Mutating a minibinder against an ascorbate-specific PTS EIIA component

The target is the ascorbate-specific PTS system EIIA component from Vagococcus.

Target sequence: MLKDKLKDNNIIMNGVVNSWEDSITMVSQPLLEEEVIVPNYVDAMINSVKEHGPYIVIGKHLALAHARPEDGANNLGISVLKLANPIEFGNEEMDPVKLVFCLAATDSYSHLNIMKELVSLINDETRLEKLAATDSKEDFKKILFEENLNN

Starting binder sequence: MSDRVIAALASIMVSFAYDYGNDEEINDELLKIFGIEDKELRKKIIEAFNELYNKYGKKLGLYKLSKVVAKELIKIIKEEEKQ

Folding the sequences together gives this model.
Amino acid sequence: MLKDKLKDNNIIMNGVVNSWEDSITMVSQPLLEEEVIVPNYVDAMINSVKEHGPYIVIGKHLALAHARPEDGANNLGISVLKLANPIEFGNEEMDPVKLVFCLAATDSYSHLNIMKELVSLINDETRLEKLAATDSKEDFKKILFEENLNN
Amino acid sequence: MSDRVIAALASIMVSFAYDYGNDEEINDELLKIFGIEDKELRKKIIEAFNELYNKYGKKLGLYKLSKVVAKELIKIIKEEEKQ
């Protein structure tokens, strides 16, 4: 579940970045340190957005950075970056981005439970706004992992 | 289902098909996760997605493709909701 994969080290609060590229680099660092991904995976995520546009912006102010398993995913993992300053990915309808998740998966099945929880966030703009406004990691975790969803 | 949530669904379907392969069982599970419980509606969505993905997936950038898919899914889902 998201709570099991998103530990304190996988949550970056109030990151300061100058670009969307920097946001992807920053959010990927916990997964790099844990060897969930290799450096090529970070490059692949950035290059894919450069080539294909900001398709990874999947909700209001929300991006989900990911690449192919063969680009360098060793395990299932997820990290999140709450930005100190919102940034533009180039998605005119959903920018600026305030939250960036990074997902690594080795196949198409292992991430489905994580996706169920991420979709609940996509459907809950109030909770997204609260997450984006939170300054402390403890409050961020409380809002993110609260059991107020219909399952 | 709001147009923004449908657009999110379209973006996820496109990007995951690109990254992990276009798999009808995975797409069916994603549609269930988004709350589309009617099996015939899910079949219709998957058929429309497969047509668009196969036709445009190698020629159109993923962002533009996700918008094309979103427009079609909005049409399909909203028509079903009015019945």

Every structure and every change in binding described here is a prediction, and none is a measurement.

The first mutant carries Tyr18His and Gly61Thr. The binder's Tyr18 rests against the target's His52 and Arg68, with a backbone hydrogen bond to the arginine, while Gly61 only grazes His52. The modelled interface improves, and this becomes the working design. His18 adds a second hydrogen bond to Arg68, and Thr61 settles against His52. Either could explain the gain.

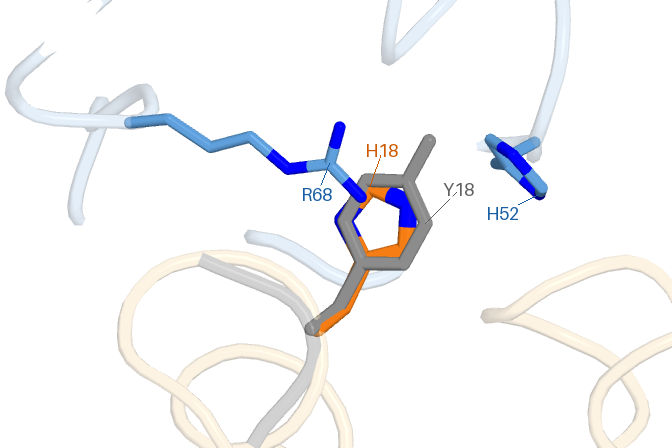
Tyr18His beside the target's His52 and Arg68, with the old side chain gray, the new one orange and target residues blue. Here and below, any dashes link polar atoms that lie close in one sampled model; the description keeps to bonds found in a majority of the models.

Next come Ser2Lys, Ala8Gly, Ile12Thr and Lys78Arg. Ser2 and Lys78 have no lasting contact, Ala8 brushes the target's Ile58, Met94 and Ile122, and Ile12 lies against Ile58 and Met115. This mutant is predicted to bind more tightly and takes over as the working design. Lys2 forms a salt bridge with the target's Glu125, Thr12 keeps only Met115, and Arg78 stays clear. The binder's Val5, Ile26 and Phe34 gain hydrophobic contacts, so smaller residues at 8 and 12 may let the helices settle closer.

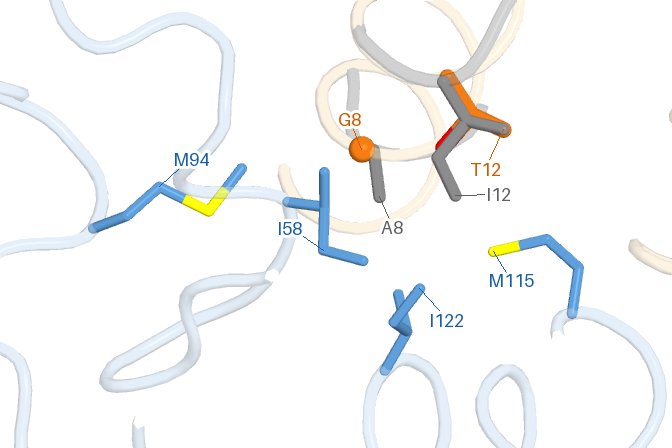
Ile12Thr and Ala8Gly with the target's Ile58, Met94, Met115 and Ile122.

Now take Arg4Ser, His18Tyr, Tyr20Leu and Glu25Gly. On the target, Arg4 pairs with Glu125, His18 holds Arg68, and Glu25 hydrogen-bonds to Tyr109. Tyr20 lies across Pro69, Asp107, Ser108 and His111, hydrogen-bonding to that histidine. Predicted binding is reduced, so we keep the working design. Leu20 reaches only Ser108 and His111, and each mutated position gives up a polar interaction. The losses probably add up.

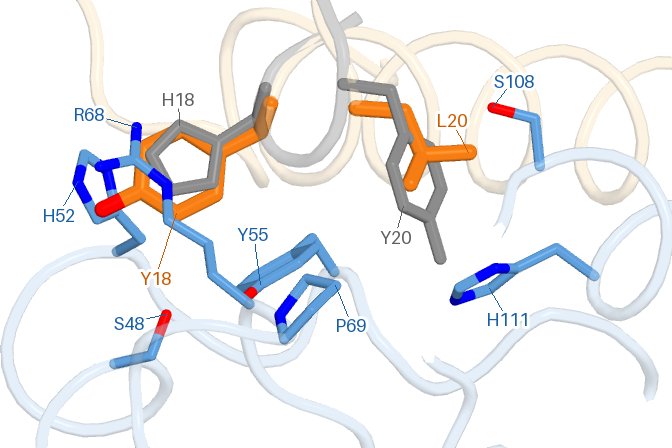
Tyr20Leu and His18Tyr with the target's His52, Arg68, Pro69, Ser108 and His111.

We turn to Phe16Gln, Tyr20Phe, Leu30Val and Ile33Met. Phe16 covers the target's Ser108, His111, Leu112 and Met115, beside the site of Tyr20. Leu30 skims Met115, and Ile33 meets Leu112, Lys116 and Val119. The modelled interaction gets weaker, and the mutant is dropped. Phe20 keeps the ring contacts but has no hydroxyl to bond with His111. Gln16 bonds there instead, giving up its hydrophobic contacts, which Met33's added reach to Met115 apparently cannot offset.

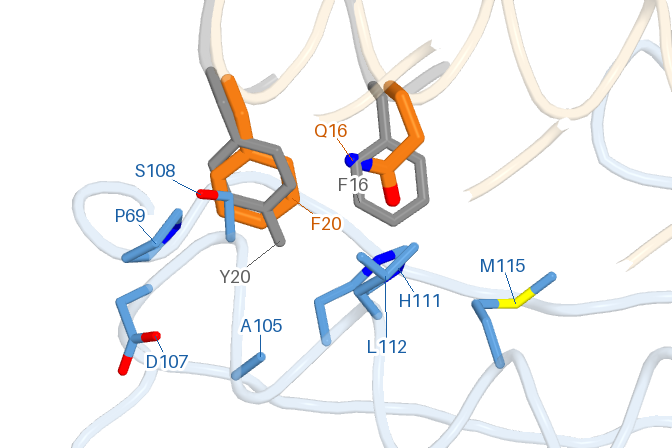
Tyr20Phe and Phe16Gln with the target's Pro69, Ser108, His111, Leu112 and Met115.

Consider Arg4His, Phe34Leu, Leu62Asn and Tyr63Trp. Arg4 bridges to the target's Glu125, and Phe34 covers Met115, Val119 and Ile122. Leu62 and Tyr63 both make backbone hydrogen bonds to His52, and Tyr63 also lies along Gly53, Pro54, Tyr55 and Asn91 and bonds to the Glu92 backbone. Here the modelled interface deteriorates, and nothing is kept. The His52 bonds survive and His4 still hydrogen-bonds to Glu125, but Trp63 misses Glu92 and Leu34 loses Met115 and Ile122. Those losses are plausible causes.

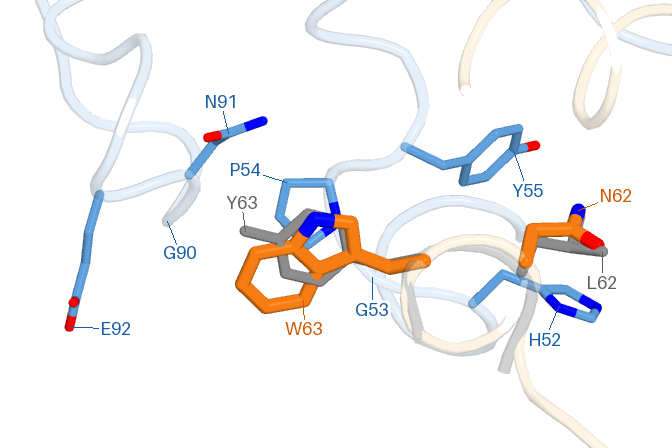
Tyr63Trp and Leu62Asn with the target's His52, Pro54, Tyr55, Asn91 and Glu92.

Another mutant combines Ala7Phe, Thr12Val, Leu30Ile and Phe34Met. Ala7 is just within reach of the target's Glu93 and Met94, while the other three touch Met115, Leu30 only faintly. Predicted binding is essentially unchanged, and the working design stays. Met34 retains only Ile122, but Val12 adds Ile58 and Phe7 leans on Glu93, so gains and losses may cancel.

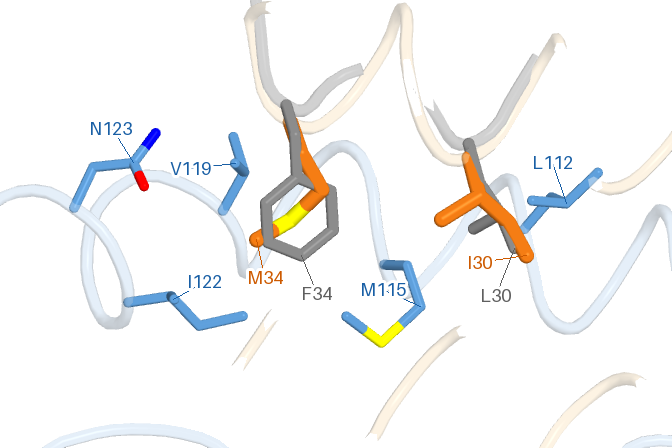
Phe34Met and Leu30Ile with the target's Leu112, Met115, Val119 and Ile122.

With Glu25Trp and Leu62Ile, we replace one residue that hydrogen-bonds to the target's Tyr109 and another that rests on His52 and Tyr55. The modelled interaction holds about level, and neither mutation is adopted. Ile62 reproduces the leucine's contacts, while Trp25 lies against Tyr109 and Leu112, perhaps making up for the lost bond.

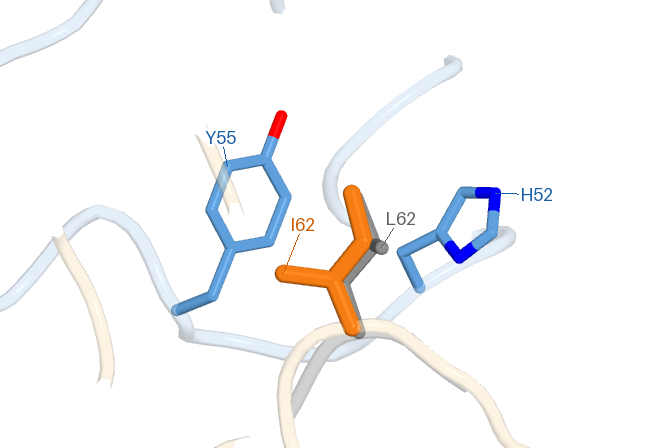
Leu62Ile beside the target's His52 and Tyr55.

Then we have Phe16Gly and Ile33Val. Both original side chains touch the target's Leu112, with Phe16 also covering Ser108, His111 and Met115. The mutant is predicted to bind about as well as the working design, which remains in place. Val33 keeps Lys116 and Val119, Gly16 hardly reaches the target, and Tyr20 loses its bond to His111. New contacts from the binder's Ser11 and Asp19 may compensate, but evidently neither the phenyl ring nor that bond is indispensable.

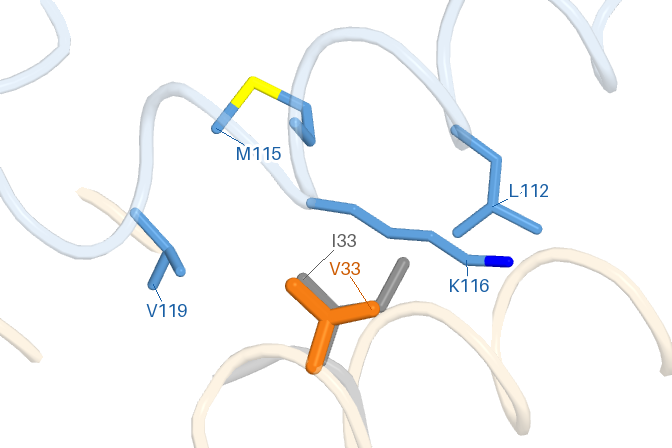
Ile33Val with the target's Leu112, Met115, Lys116 and Val119.

Glu24Asp, Asn54Asp, Glu80Tyr and Lys82Ala all alter binder residues with no sustained contact with the target. Predicted binding hardly moves, and we leave them behind. The replacements also stay off the interface. The salt bridge from Lys2 to the target's Glu125 disappears, suggesting that it contributes little.

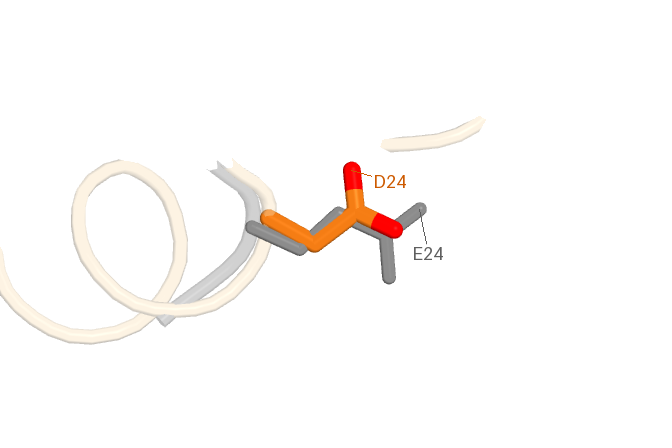
Glu24Asp, with no target residue near enough to be drawn.

Now consider Gly8Leu, Asp19Gln, Tyr20His and Thr61Ser. Gly8 sits lightly by the target's Ile58 and Met94, Asp19 hydrogen-bonds to His66, Tyr20 spans Pro69 to His111, and Thr61 touches His52. The modelled interface deteriorates sharply, and the mutant is discarded. His20 still bonds to His111 but no longer lies against it, and Gln19 swaps the His66 bond for one to the Ala67 backbone. Leu8 presses against Ile58 and Ile122 while the binder's Lys2 and Arg4 lose contacts, so its bulk may displace that end of the first helix.

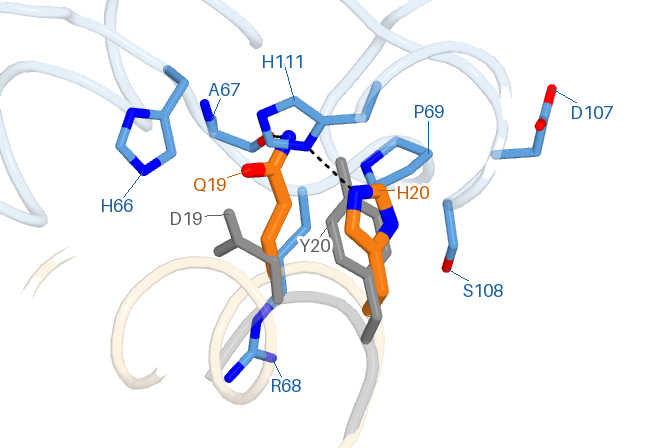
Tyr20His and Asp19Gln with the target's His66, Ala67, Arg68, Pro69 and His111.

In the pair Thr12Val and Ile76Leu, the threonine touches the target's Met115 and the isoleucine is away from the interface. There is no appreciable change in predicted binding, so Thr12 and Ile76 stay. Val12 again reaches both Ile58 and Met115. Since valine and threonine are similar in shape, the hydroxyl seems unimportant here.

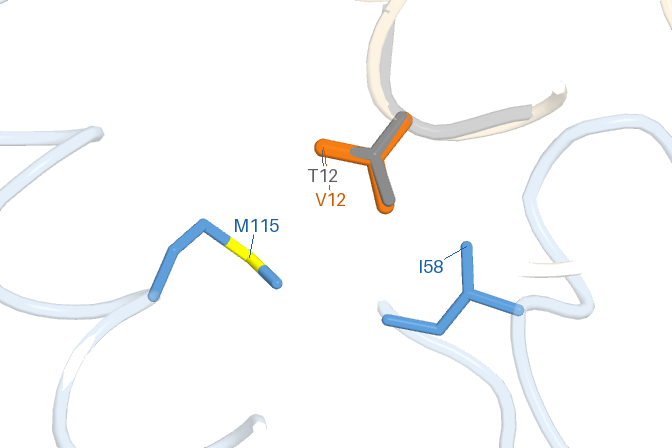
Thr12Val with the target's Ile58 and Met115.

Ser15Trp and Thr61Glu change residues that lie against the target's Tyr55 and His52, respectively. Together they are predicted to impair binding, and are not retained. Glu61 still meets His52, and Trp15 spreads over Tyr55, Leu64, His66, His111 and Met115. Yet the binder's Thr12, Phe16 and His18 each lose a contact. The large indole may crowd its neighbours, though the new charge at 61 could also matter.

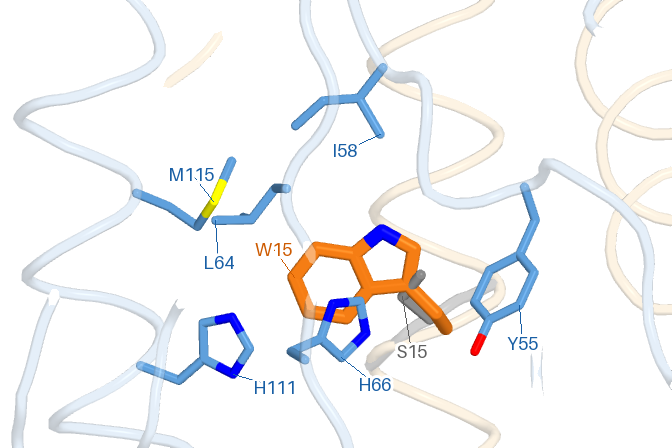
Ser15Trp with the target's Tyr55, Leu64, His66, His111 and Met115.

The next set is Ala7Tyr, Phe16Arg, Ile26Phe and Tyr63Phe. Ala7 skims the target's Glu93, Phe16 and Ile26 share Ser108 and Leu112, and Tyr63 bonds to the Glu92 backbone. This mutant is predicted to bind more weakly and is set aside. Arg16 makes only a hydrogen bond to His111, Phe26 keeps only Leu112, and Phe63 loses the Glu92 bond. As glycine is tolerated at 16, any cost there more likely comes from putting a polar group beside a hydrophobic patch than from removing the ring.

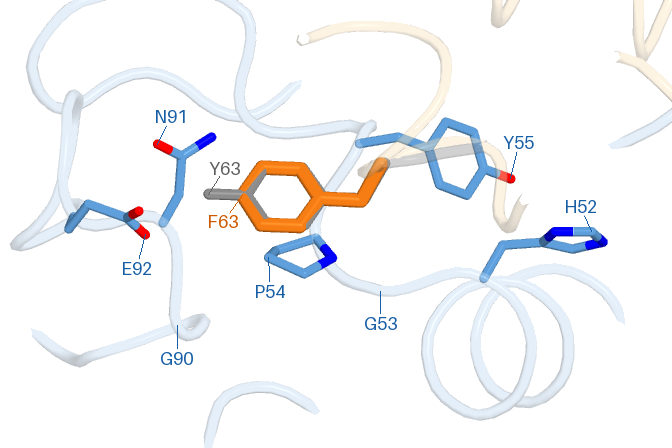
Tyr63Phe with the target's His52, Pro54, Tyr55, Asn91 and Glu92.

We move to Ser11Leu, Thr12Gln, Ser15Asn and Tyr20Arg. Ser11 grazes the target's Tyr55, Val57 and Ile58, Thr12 meets Met115, Ser15 meets Tyr55, and Tyr20 occupies its site by His111. Predicted binding is greatly reduced, so the working design stands. Leu11 gains contacts and Asn15 bonds to His66 and the Tyr55 backbone. However, Arg20 abandons Asp107, Ser108 and His111, bonding to the Thr106 backbone, and Gln12 puts an amide against hydrophobic Ile58 and Met115. Both could be costly.

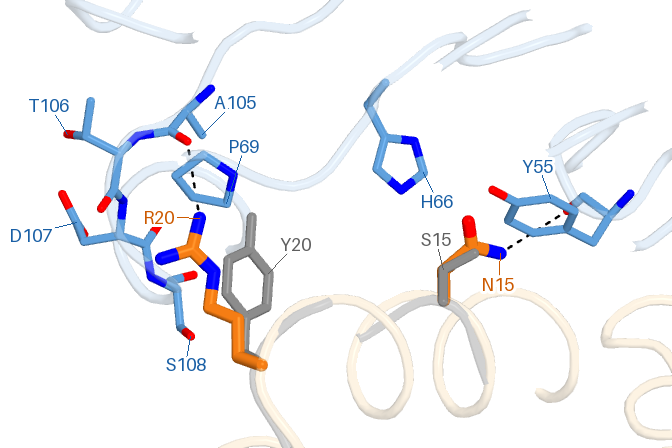
Tyr20Arg and Ser15Asn with the target's Tyr55, His66, Pro69, Thr106 and Ser108.

Take Thr12Gly, His18Gln, Ile33Ser and Tyr63Lys. The original residues engage the target at Met115, Arg68, the Leu112 to Val119 stretch, and the Gly53 to Tyr55 and Asn91 loops, respectively. The modelled interaction gets much weaker, and none is carried forward. Gly12 loses contact, Gln18 loses the Arg68 bonds, and Ser33 keeps only Lys116. Lys63 gains a salt bridge to Glu92 but leaves Tyr55 and Asn91. A new charge pair apparently cannot repay losses at so many sites.

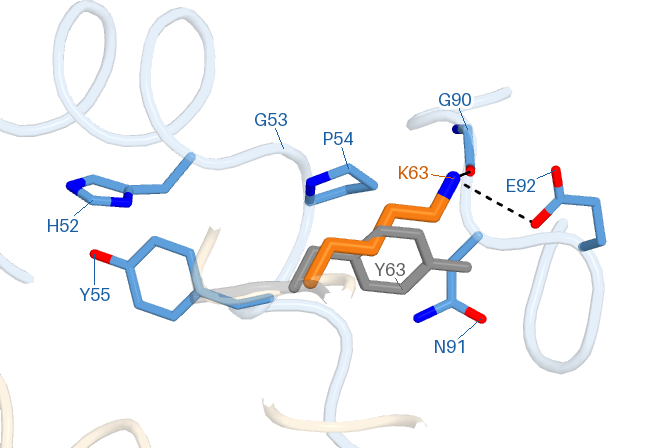
Tyr63Lys with the target's His52, Tyr55, Gly90, Asn91 and Glu92.

With Ala7Thr and Asp19Ile, we alter a light contact with the target's Glu93 and Met94, and a residue that bonds to His66 and touches Arg68. The modelled interface is neither better nor worse, and the working design is kept. Thr7 hydrogen-bonds to Glu93, while Ile19 rests against His66 and Arg68. The aspartate's bond seems replaceable, at least in this combination.

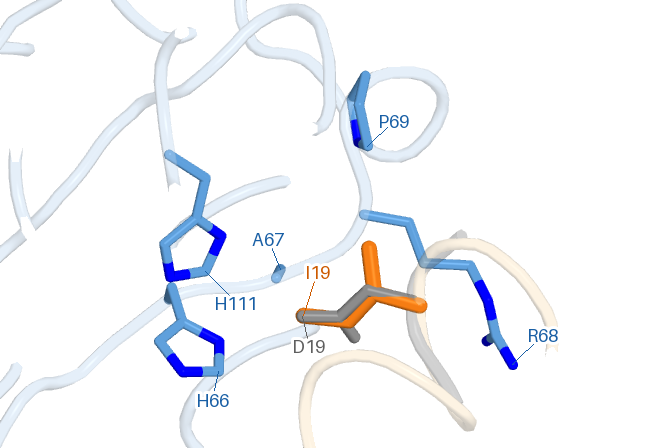
Asp19Ile with the target's His66, Ala67 and Arg68.

Now come Lys2His, Tyr20Asp, Glu29Asn and Phe34Leu. On the target, Lys2 pairs with Glu125, Tyr20 spans Pro69 to His111, Glu29 touches Leu112, and Phe34 covers Met115, Val119 and Ile122. The combination is predicted to impair binding and is not kept. Asp20 bonds to Ser108 and His111 but leaves Pro69 and Asp107, Leu34 holds only Val119, and His2 loses contact. Hydrogen bonds seem a poor substitute for the surface these two rings cover.

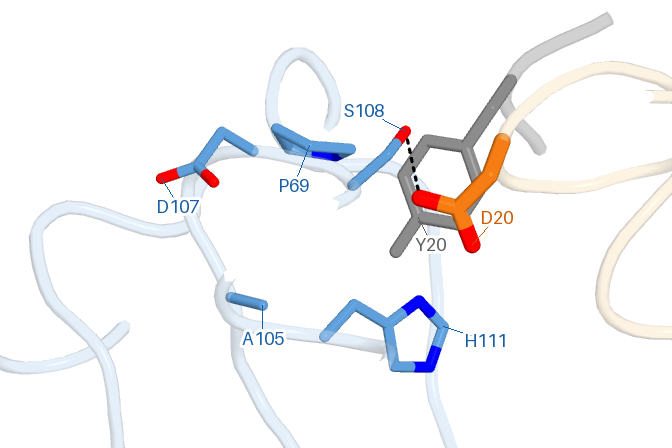
Tyr20Asp with the target's Pro69, Asp107, Ser108 and His111.

In Arg4Ile and His18Phe, the arginine pairs with the target's Glu125 but sits near the like-charged Lys60, and the histidine bonds twice to Arg68. Predicted binding stays about the same, and the working design is retained. Ile4 sheds both the salt bridge and the repulsion, which may balance. Phe18 keeps the backbone bond to Arg68 and touches His52, suggesting that histidine's extra bond is optional.

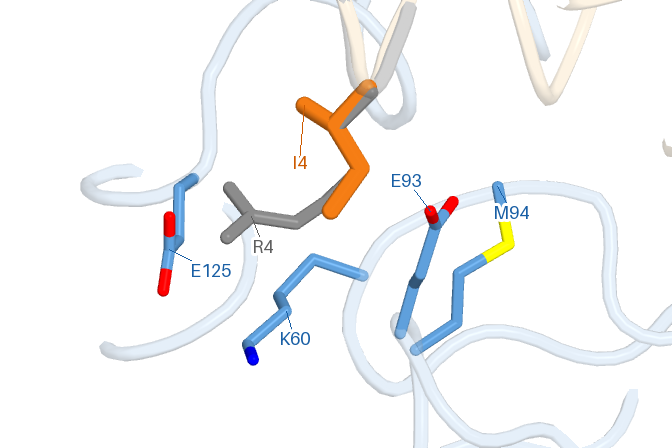
Arg4Ile with the target's Lys60, Met94 and Glu125.

The best design overall is therefore the second mutant, carrying Ser2Lys, Ala8Gly, Ile12Thr, Tyr18His, Gly61Thr and Lys78Arg. It is predicted to bind much more tightly than the starting binder, with a confidently modelled interface.

Final binder sequence: MKDRVIAGLASTMVSFAHDYGNDEEINDELLKIFGIEDKELRKKIIEAFNELYNKYGKKLTLYKLSKVVAKELIKIIREEEKQ

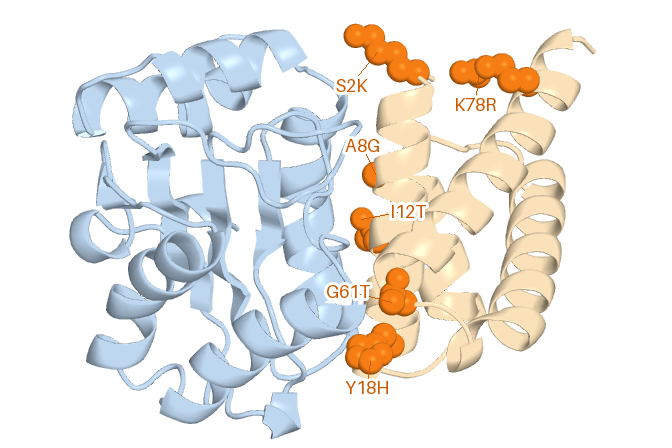
The final complex, with the target pale blue, the binder pale orange and side chains that differ from the start as orange spheres.

So what does this target want? The predictions favor tyrosine at binder position 20, across the target's Pro69 and His111, and at 63, along its Pro54 and Tyr55 and reaching the Glu92 backbone. Every mutant replacing either has weaker predicted binding, though always with other mutations present. They also favor a ring at 18 against Arg68, backbone bonds from 62 and 63 to His52, and hydrophobic residues at 26, 33 and 34 along the target's helix from Ser108 to Ile122. Small residues appear to suit 8 and 15, threonine or valine suits 12, and threonine suits 61.

The predictions argue against bulk at 8 or 15, long polar side chains at 12 or 16, and leucine at 34. Salt bridges to the target's Glu125 appear dispensable, and added polar contacts do not seem to make up for lost hydrophobic and aromatic ones.